# Side-chain substitutions in a minibinder against a TIGR02301 family protein

The site on this target, a TIGR02301 family protein from Paracoccaceae, mixes exposed aromatic and aliphatic side chains with acidic and basic ones on a mostly helical surface. A binder has to cover the greasy parts while accommodating the charges beside them.

Target sequence, possibly a single domain of the protein: MPRGLETLLAVLAFGVCLGGPGAADPLLRSFSVCAGRLSALMEEQWMFDGPGSERTASELGAMVSLIEASMAEGEGRRVLDRRIKSKVAYRALLFQARFRADPEAAKQAATRAETLAAECREMILG

Starting design, a helical minibinder of 87 residues: DKEARELFLFFLEKLRENGINEKGFKAAMKDAEKRMAADPELQKLSAKEKEGIKKMLTAMYEDAAEFPDKKSQEAFVDLLIAFARGQ

Here is the predicted structure of the unmutated complex.
Amino acid sequence: MPRGLETLLAVLAFGVCLGGPGAADPLLRSFSVCAGRLSALMEEQWMFDGPGSERTASELGAMVSLIEASMAEGEGRRVLDRRIKSKVAYRALLFQARFRADPEAAKQAATRAETLAAECREMILG
Amino acid sequence: DKEARELFLFFLEKLRENGINEKGFKAAMKDAEKRMAADPELQKLSAKEKEGIKKMLTAMYEDAAEFPDKKSQEAFVDLLIAFARGQ
Repeated sequence: MPRGLETLLAVLAFGVCLGGPGAADPLLRSFSVCAGRLSALMEEQWMFDGPGSERTASELGAMVSLIEASMAEGEGRRVLDRRIKSKVAYRALLFQARFRADPEAAKQAATRAETLAAECREMILG
Repeated sequence: DKEARELFLFFLEKLRENGINEKGFKAAMKDAEKRMAADPELQKLSAKEKEGIKKMLTAMYEDAAEFPDKKSQEAFVDLLIAFARGQ
């Protein structure tokens, strides 16, 4: 595995550690992470579930609105960085779910992807 | 699905060979479009489905291009190639 790939995987793994701290940051961070996930999901759905992509686009719009309502002056770069990193991580997860040859690993990736998307949707619904 | 996997792998390998930049992306996309036009199974796709595929290929390139340096961009594409190969 290339060294840069190991660094990216380590950063993505540490994303779990960033999921817990601080009452002041958690909502904006969560909205930013979810905007990234829903962006990747929407794009995958363009190929495999056109009707689902429209629902996901609406949910993404809701997340963007929440980001804009929550974001303090000067936080734009941090929000963008979180959206991009989350999108890339989720893209990789969806790729594993669809294409990984080990069926148990693919199933685990699919289950993880579904859990993460469900977490985001719950923020919108309630 | 086998046809999507093979097309994604083909595109990603071309992108990696050509360079992860606008010029390399355009060349890889042109090659992917030629493959879509030539492959009997991919010819069966609707115009909307073909557009979805092209949007997805574009999204994969755009994701890679968001990394700050060439080494990170290559690592991301190599990761997707490994997954497309079933690794």

All structures and outcomes here are computed predictions, with no measured affinities behind them. Each round makes one substitution in the baseline, the best design up to that point, and is judged against it.

## Round 1: Ala4Lys

Ala4, in helix 1 of the binder, rests against target Phe48. Ala4Lys is expected to raise affinity for the target. The lysine keeps that contact, lies along target Met47 and hydrogen-bonds to its backbone. A long chain ending in a hydrogen-bond donor probably suits this spot by providing both packing and a polar anchor. Lys4 joins the baseline.

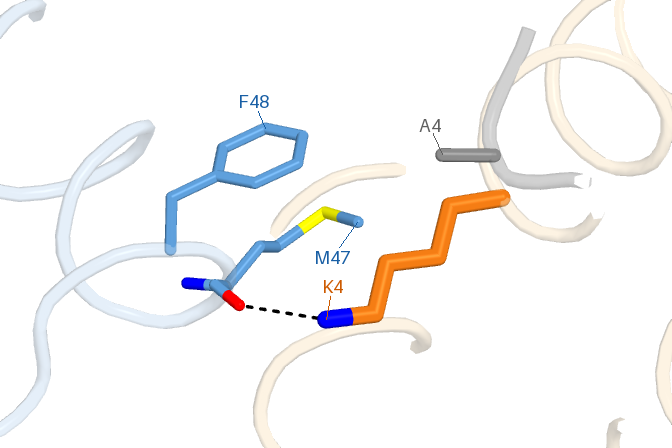
Ala4Lys beside target Met47 and Phe48, with the old side chain in gray, the new one in orange and target residues in blue. In every panel, a dashed line is a polar contact in that particular model; a bond that most other predictions lack is treated as absent in the text.

## Round 2: Met56Phe

Met56, in binder helix 4, touches target Glu43, Met47 and Arg91. Swapping in phenylalanine is predicted to make a much stronger binder. The ring meets target Glu43, Glu44, Met47 and Phe95, and likely fills the space between them more firmly than flexible methionine.

Elsewhere, binder Lys48 gains a salt bridge to target Glu54, while binder Phe8 leaves target Met47, binder Ala59 leaves target Glu43, and binder Asp63 loses its salt bridge to target Lys87. Phe56 is carried forward.

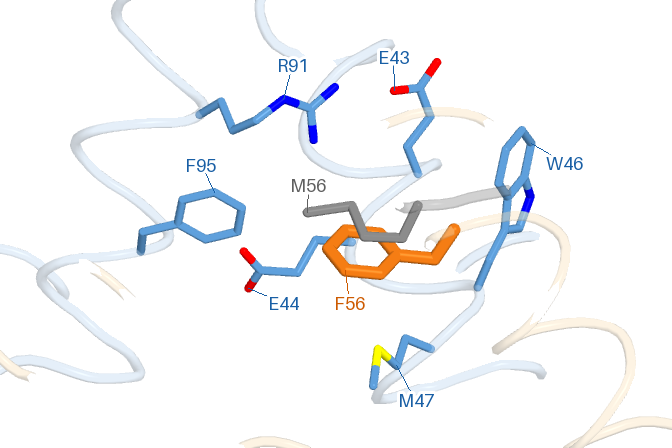
Met56Phe among target Glu43, Glu44, Trp46, Met47, Arg91 and Phe95.

## Round 3: Glu66Ser

Glu66, in binder helix 4, has no lasting contact with the target in this baseline. Glu66Ser is expected to leave binding as is. Serine makes no steady contact either, so there is apparently little to gain or lose. The baseline keeps Glu66.

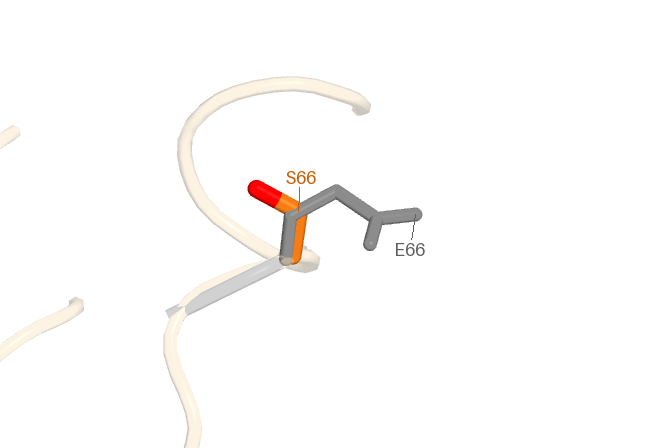
Glu66Ser, with no target residue near enough to be drawn.

## Round 4: Lys55Asp

Lys55, in binder helix 4, lies against target Trp46. The predicted effect of Lys55Asp on affinity is detrimental. Aspartate still touches Trp46, and binder Ala59 and Asp63 even regain their respective contacts with target Glu43 and Lys87, so the contacts alone do not explain the loss. A short, negatively charged side chain may be a poor partner for an indole ring in an already acidic stretch of the target. Lys55 stays.

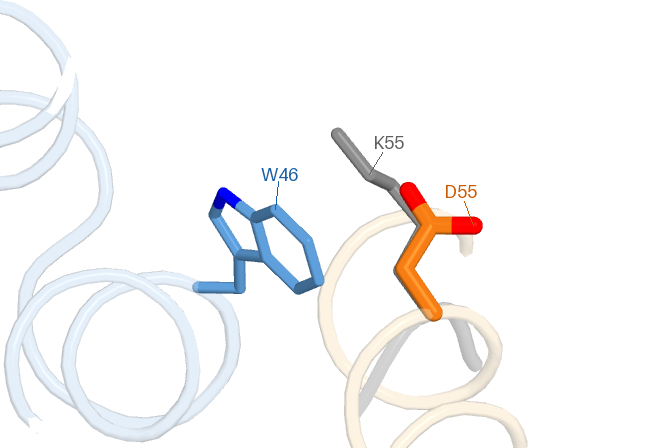
Lys55Asp next to target Trp46.

## Round 5: Phe83Tyr

Phe83, in binder helix 5, covers target Ala92 and Phe95. Phe83Tyr is expected to leave affinity for the target intact. Tyrosine covers the same residues, which suggests that the added hydroxyl neither helps nor interferes. The baseline is unchanged.

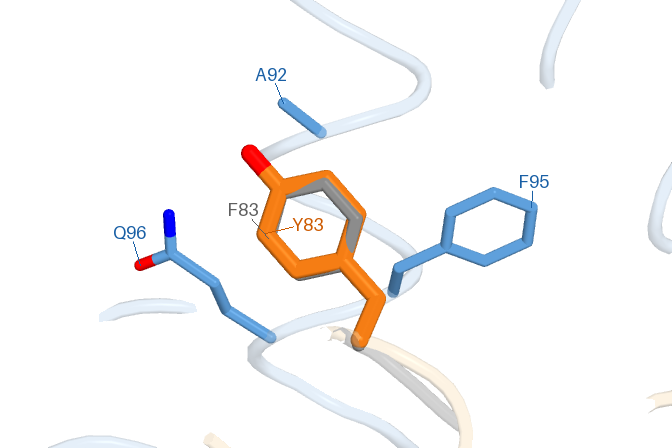
Phe83Tyr with target Ala92, Phe95 and Gln96.

## Round 6: Phe56Lys

Binder Phe56 sits among target Glu43, Glu44, Met47 and Phe95. Swapping in lysine is predicted to make a far weaker binder. The variant cannot be placed reliably on the target, so its contacts are unknown. Despite the nearby glutamates, the position seems to need hydrophobic bulk, and burying a charged amine would carry a high cost in lost hydration. Phe56 stays.

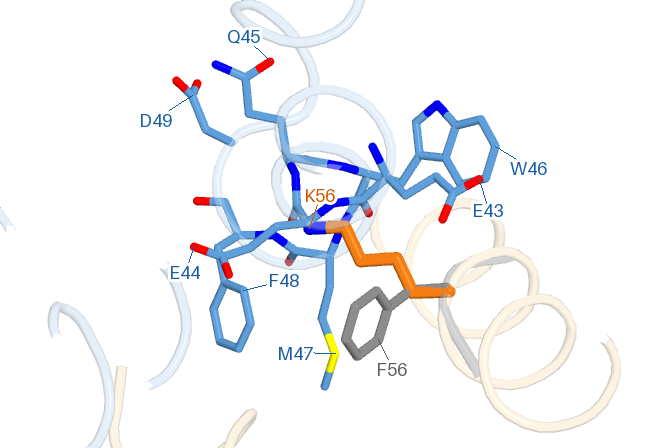
Phe56Lys, with the variant laid onto the earlier design's pose, beside target residues Glu43 through Asp49.

## Round 7: Ile53Met

Ile53, in binder helix 4, leans on target Met47. Ile53Met is expected to make no real difference to binding. Methionine keeps the contact, and binder Ala59 picks up target Glu43. Either nonpolar side chain appears adequate here, and the baseline retains Ile53.

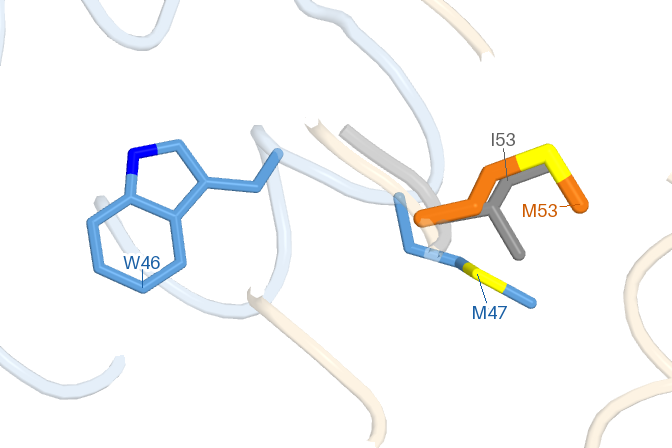
Ile53Met near target Trp46 and Met47.

## Round 8: Gly52Asn

Gly52, in binder helix 4, only grazes target Trp46 and Met47. No effect on affinity is expected from Gly52Asn. Asparagine does settle against Trp46, but a small polar group probably buries too little nonpolar surface to matter. The substitution is not kept.

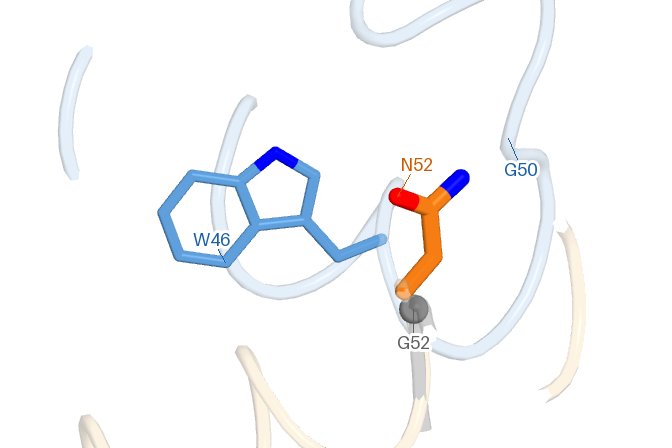
Gly52Asn with target Trp46 and Gly50.

## Round 9: Phe8Ile

Phe8, in binder helix 1, contacts target Phe95 and Phe99. Phe8Ile is expected to raise affinity for the target. Isoleucine holds on to those rings and also reaches target Met47 and Phe48.

Binder Leu12, Phe56 and Ala59 gain contacts with target Phe95, Arg91 and Glu43, respectively, while binder Met60 parts from target Arg91 and binder Phe83 from target Ala92. The compact, branched side chain may let helix 1 seat more snugly on the hydrophobic patch. Ile8 enters the baseline.

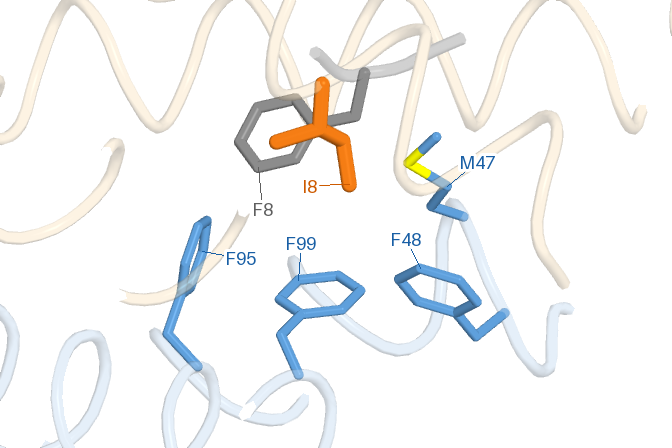
Phe8Ile among target Met47, Phe48, Phe95 and Phe99.

## Round 10: Glu66Ser

In the current baseline, binder Glu66 rests on target Ile84. Swapping in serine is predicted to give an equally good binder. Serine only brushes target Ile84 and Val88, so the packing that glutamate supplies seems to be worth little. Glu66 again stays.

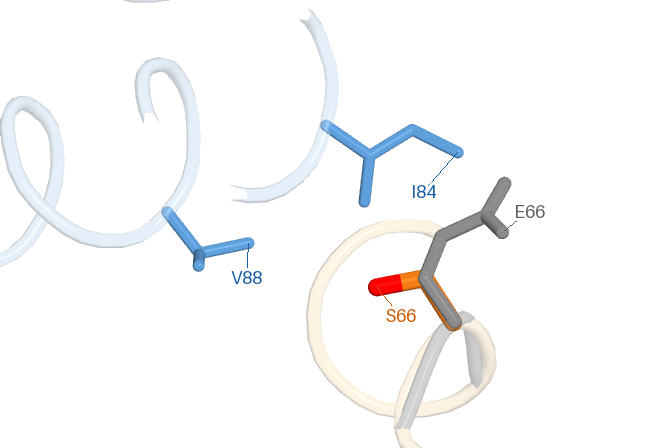
Glu66Ser, with the old binder laid onto the new pose, near target Ile84 and Val88.

## Round 11: Phe83Leu

Binder Phe83 now touches target Phe95, Gln96 and Arg100. Phe83Leu is expected to leave binding as is. Leucine keeps these partners and adds target Ala92. Together with the tyrosine variant, this suggests that a sizeable, largely nonpolar side chain is enough, aromatic or not. The baseline keeps Phe83.

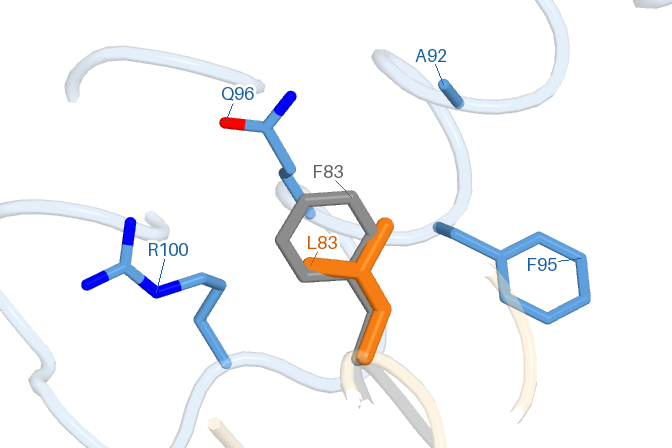
Phe83Leu beside target Ala92, Phe95, Gln96 and Arg100.

## Round 12: Lys55Met

Binder Lys55 runs alongside target Trp46. The predicted effect of Lys55Met on affinity is negligible. Methionine lies against the same ring, so the positive charge appears dispensable. The loss with aspartate in round 4 more likely reflects its short reach or negative charge. Lys55 is retained.

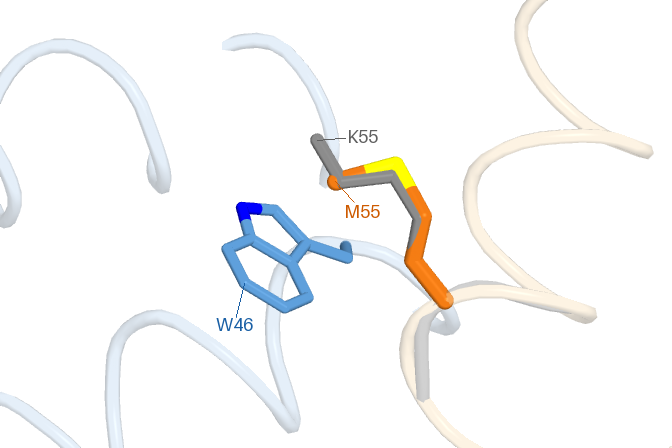
Lys55Met next to target Trp46.

## Round 13: Phe76Tyr

Phe76, in binder helix 5, meets target Val88 and Arg91. Phe76Tyr is expected to leave affinity for the target intact. Tyrosine keeps only Val88. Binder Asp63 loses its salt bridge to target Arg91 but packs against target Lys87, binder Phe83 gains target Ala92, and binder Leu12 leaves target Phe95. These shifts may roughly cancel, and the baseline stands.

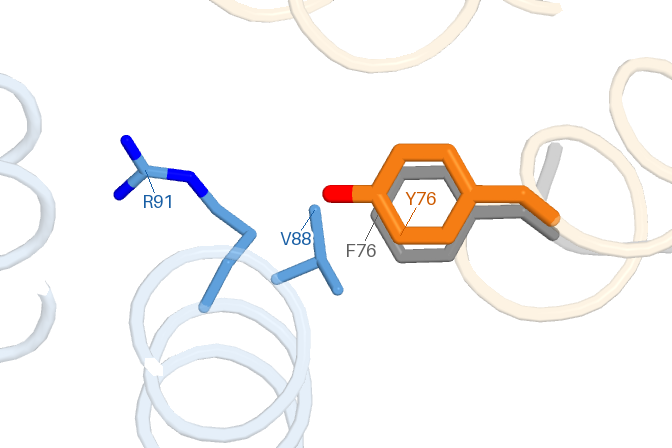
Phe76Tyr with target Val88 and Arg91.

## Round 14: Gln87Glu

Gln87, in the binder's C-terminal loop, hydrogen-bonds through its backbone to target Arg100. Swapping in glutamate is predicted to give a binder of about the same strength. The bond persists, presumably because it does not depend on the side chain, and no salt bridge appears. Gln87 stays.

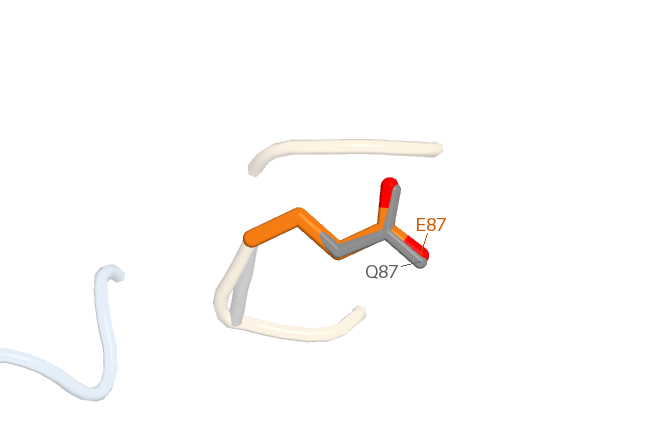
Gln87Glu, with no target residue close enough to be drawn.

## Round 15: Asp63Glu

Asp63, in binder helix 4, forms salt bridges with target Lys87 and Arg91, touches target Val88 and sits near the like charge of target Glu43. Asp63Glu is expected to leave binding about where it is.

Glutamate packs against Lys87, Val88 and Arg91 but bridges only to Arg91, and it remains close to Glu43. Binder Phe56 and Phe76 lose touch with target Arg91, as does binder Leu12 with target Phe95. The longer chain's packing may offset these losses. Asp63 is kept.

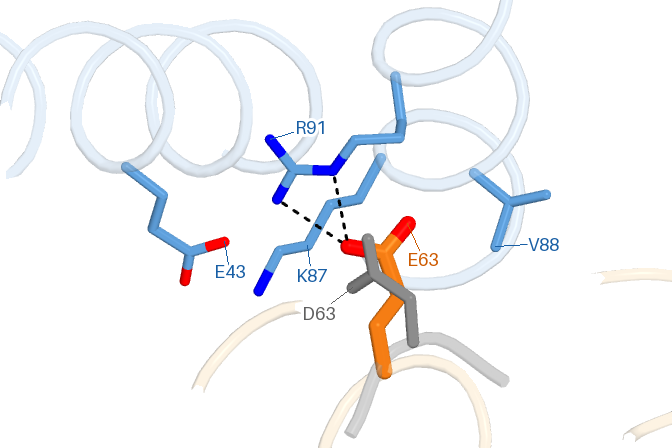
Asp63Glu among target Glu43, Lys87, Val88 and Arg91.

## Round 16: Lys4Val

Binder Lys4 lies across target Met47 and Phe48 and hydrogen-bonds to the Met47 backbone. The predicted effect of Lys4Val on affinity is strongly detrimental. Valine touches only Phe48. Binder Ile8 loses target Met47 and Phe48, and the salt bridge from binder Lys48 to target Glu54 breaks, although binder Glu49 gains contact with target Phe48.

Like alanine, valine cannot supply the hydrogen bond, and its branching may also disturb how helix 1 sits. Lys4 remains in the baseline.

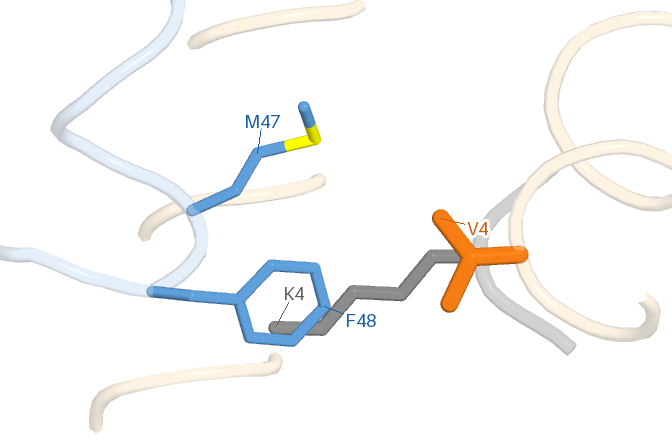
Lys4Val beside target Met47 and Phe48.

## Round 17: Arg5Gln

Arg5, in binder helix 1, rests on target Phe99. Arg5Gln is expected to preserve affinity for the target. Glutamine rests on the same ring, suggesting that the contact does not rely on a positive charge. The baseline keeps Arg5.

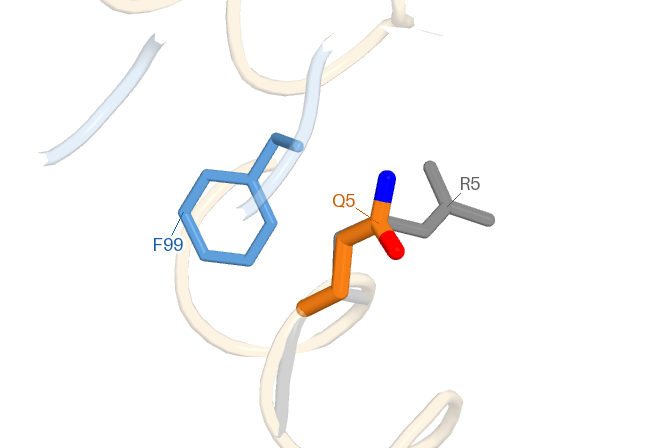
Arg5Gln next to target Phe99.

## Round 18: Arg5His

Binder Arg5 again has target Phe99 as its partner. Swapping in histidine is predicted to give an equally good binder. Histidine also meets Phe99, so the position seems to accept polar side chains of quite different shapes. The substitution is not carried forward.

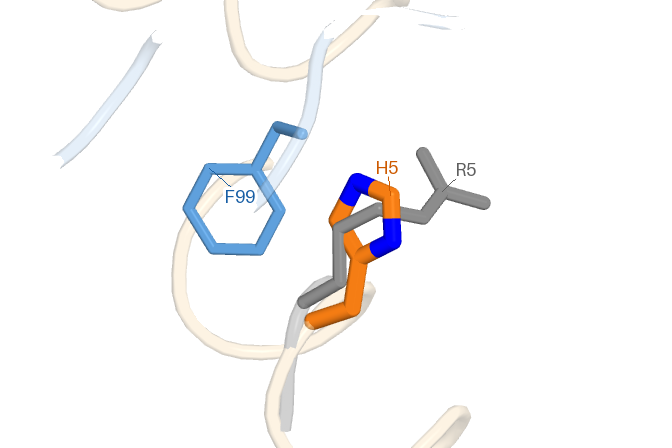
Arg5His next to target Phe99.

## The best design

The best design in the series carries Ala4Lys + Phe8Ile + Met56Phe. It is predicted to bind far better than the starting design, and its interface is modelled with confidence.

Final sequence: DKEKRELILFFLEKLRENGINEKGFKAAMKDAEKRMAADPELQKLSAKEKEGIKKFLTAMYEDAAEFPDKKSQEAFVDLLIAFARGQ

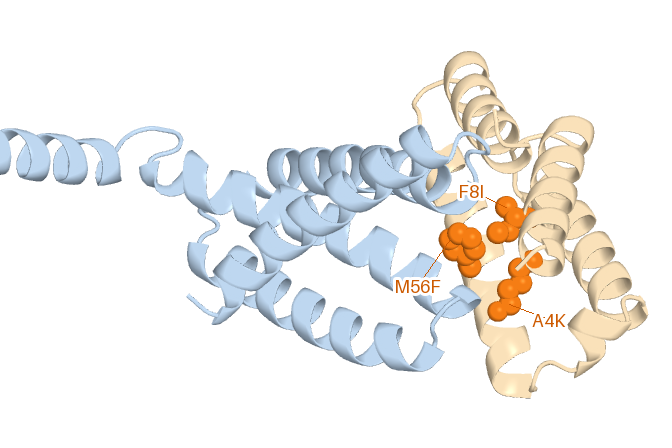
The whole final complex, with the target in pale blue, the binder in pale orange and the side chains that differ from the start as orange spheres.

## What this target wants from a binder

The predictions favor a binder that covers target Met47, Phe48, Phe95 and Phe99 closely. Phenylalanine at binder position 56, against target Met47 and the neighboring glutamates, gives the largest predicted gain. Position 8 does better with compact isoleucine than with phenylalanine, and position 4 favors lysine, which can both pack on target Met47 and hydrogen-bond to its backbone.

Around this core, the modelled interface includes an acid at binder position 63 facing target Lys87 and Arg91, a salt bridge from binder Lys48 to target Glu54, nonpolar packing from helix 5, and backbone hydrogen bonds from the binder's tail to target Arg100 and Ala101. Binder positions 5, 52, 53, 63, 66, 76, 83 and 87 tolerate the substitutions tried, with no predicted gain. Position 55 accepts a long side chain, lysine or methionine, against target Trp46.

The predictions argue most strongly against lysine at binder position 56 and valine at position 4, and also against aspartate at position 55.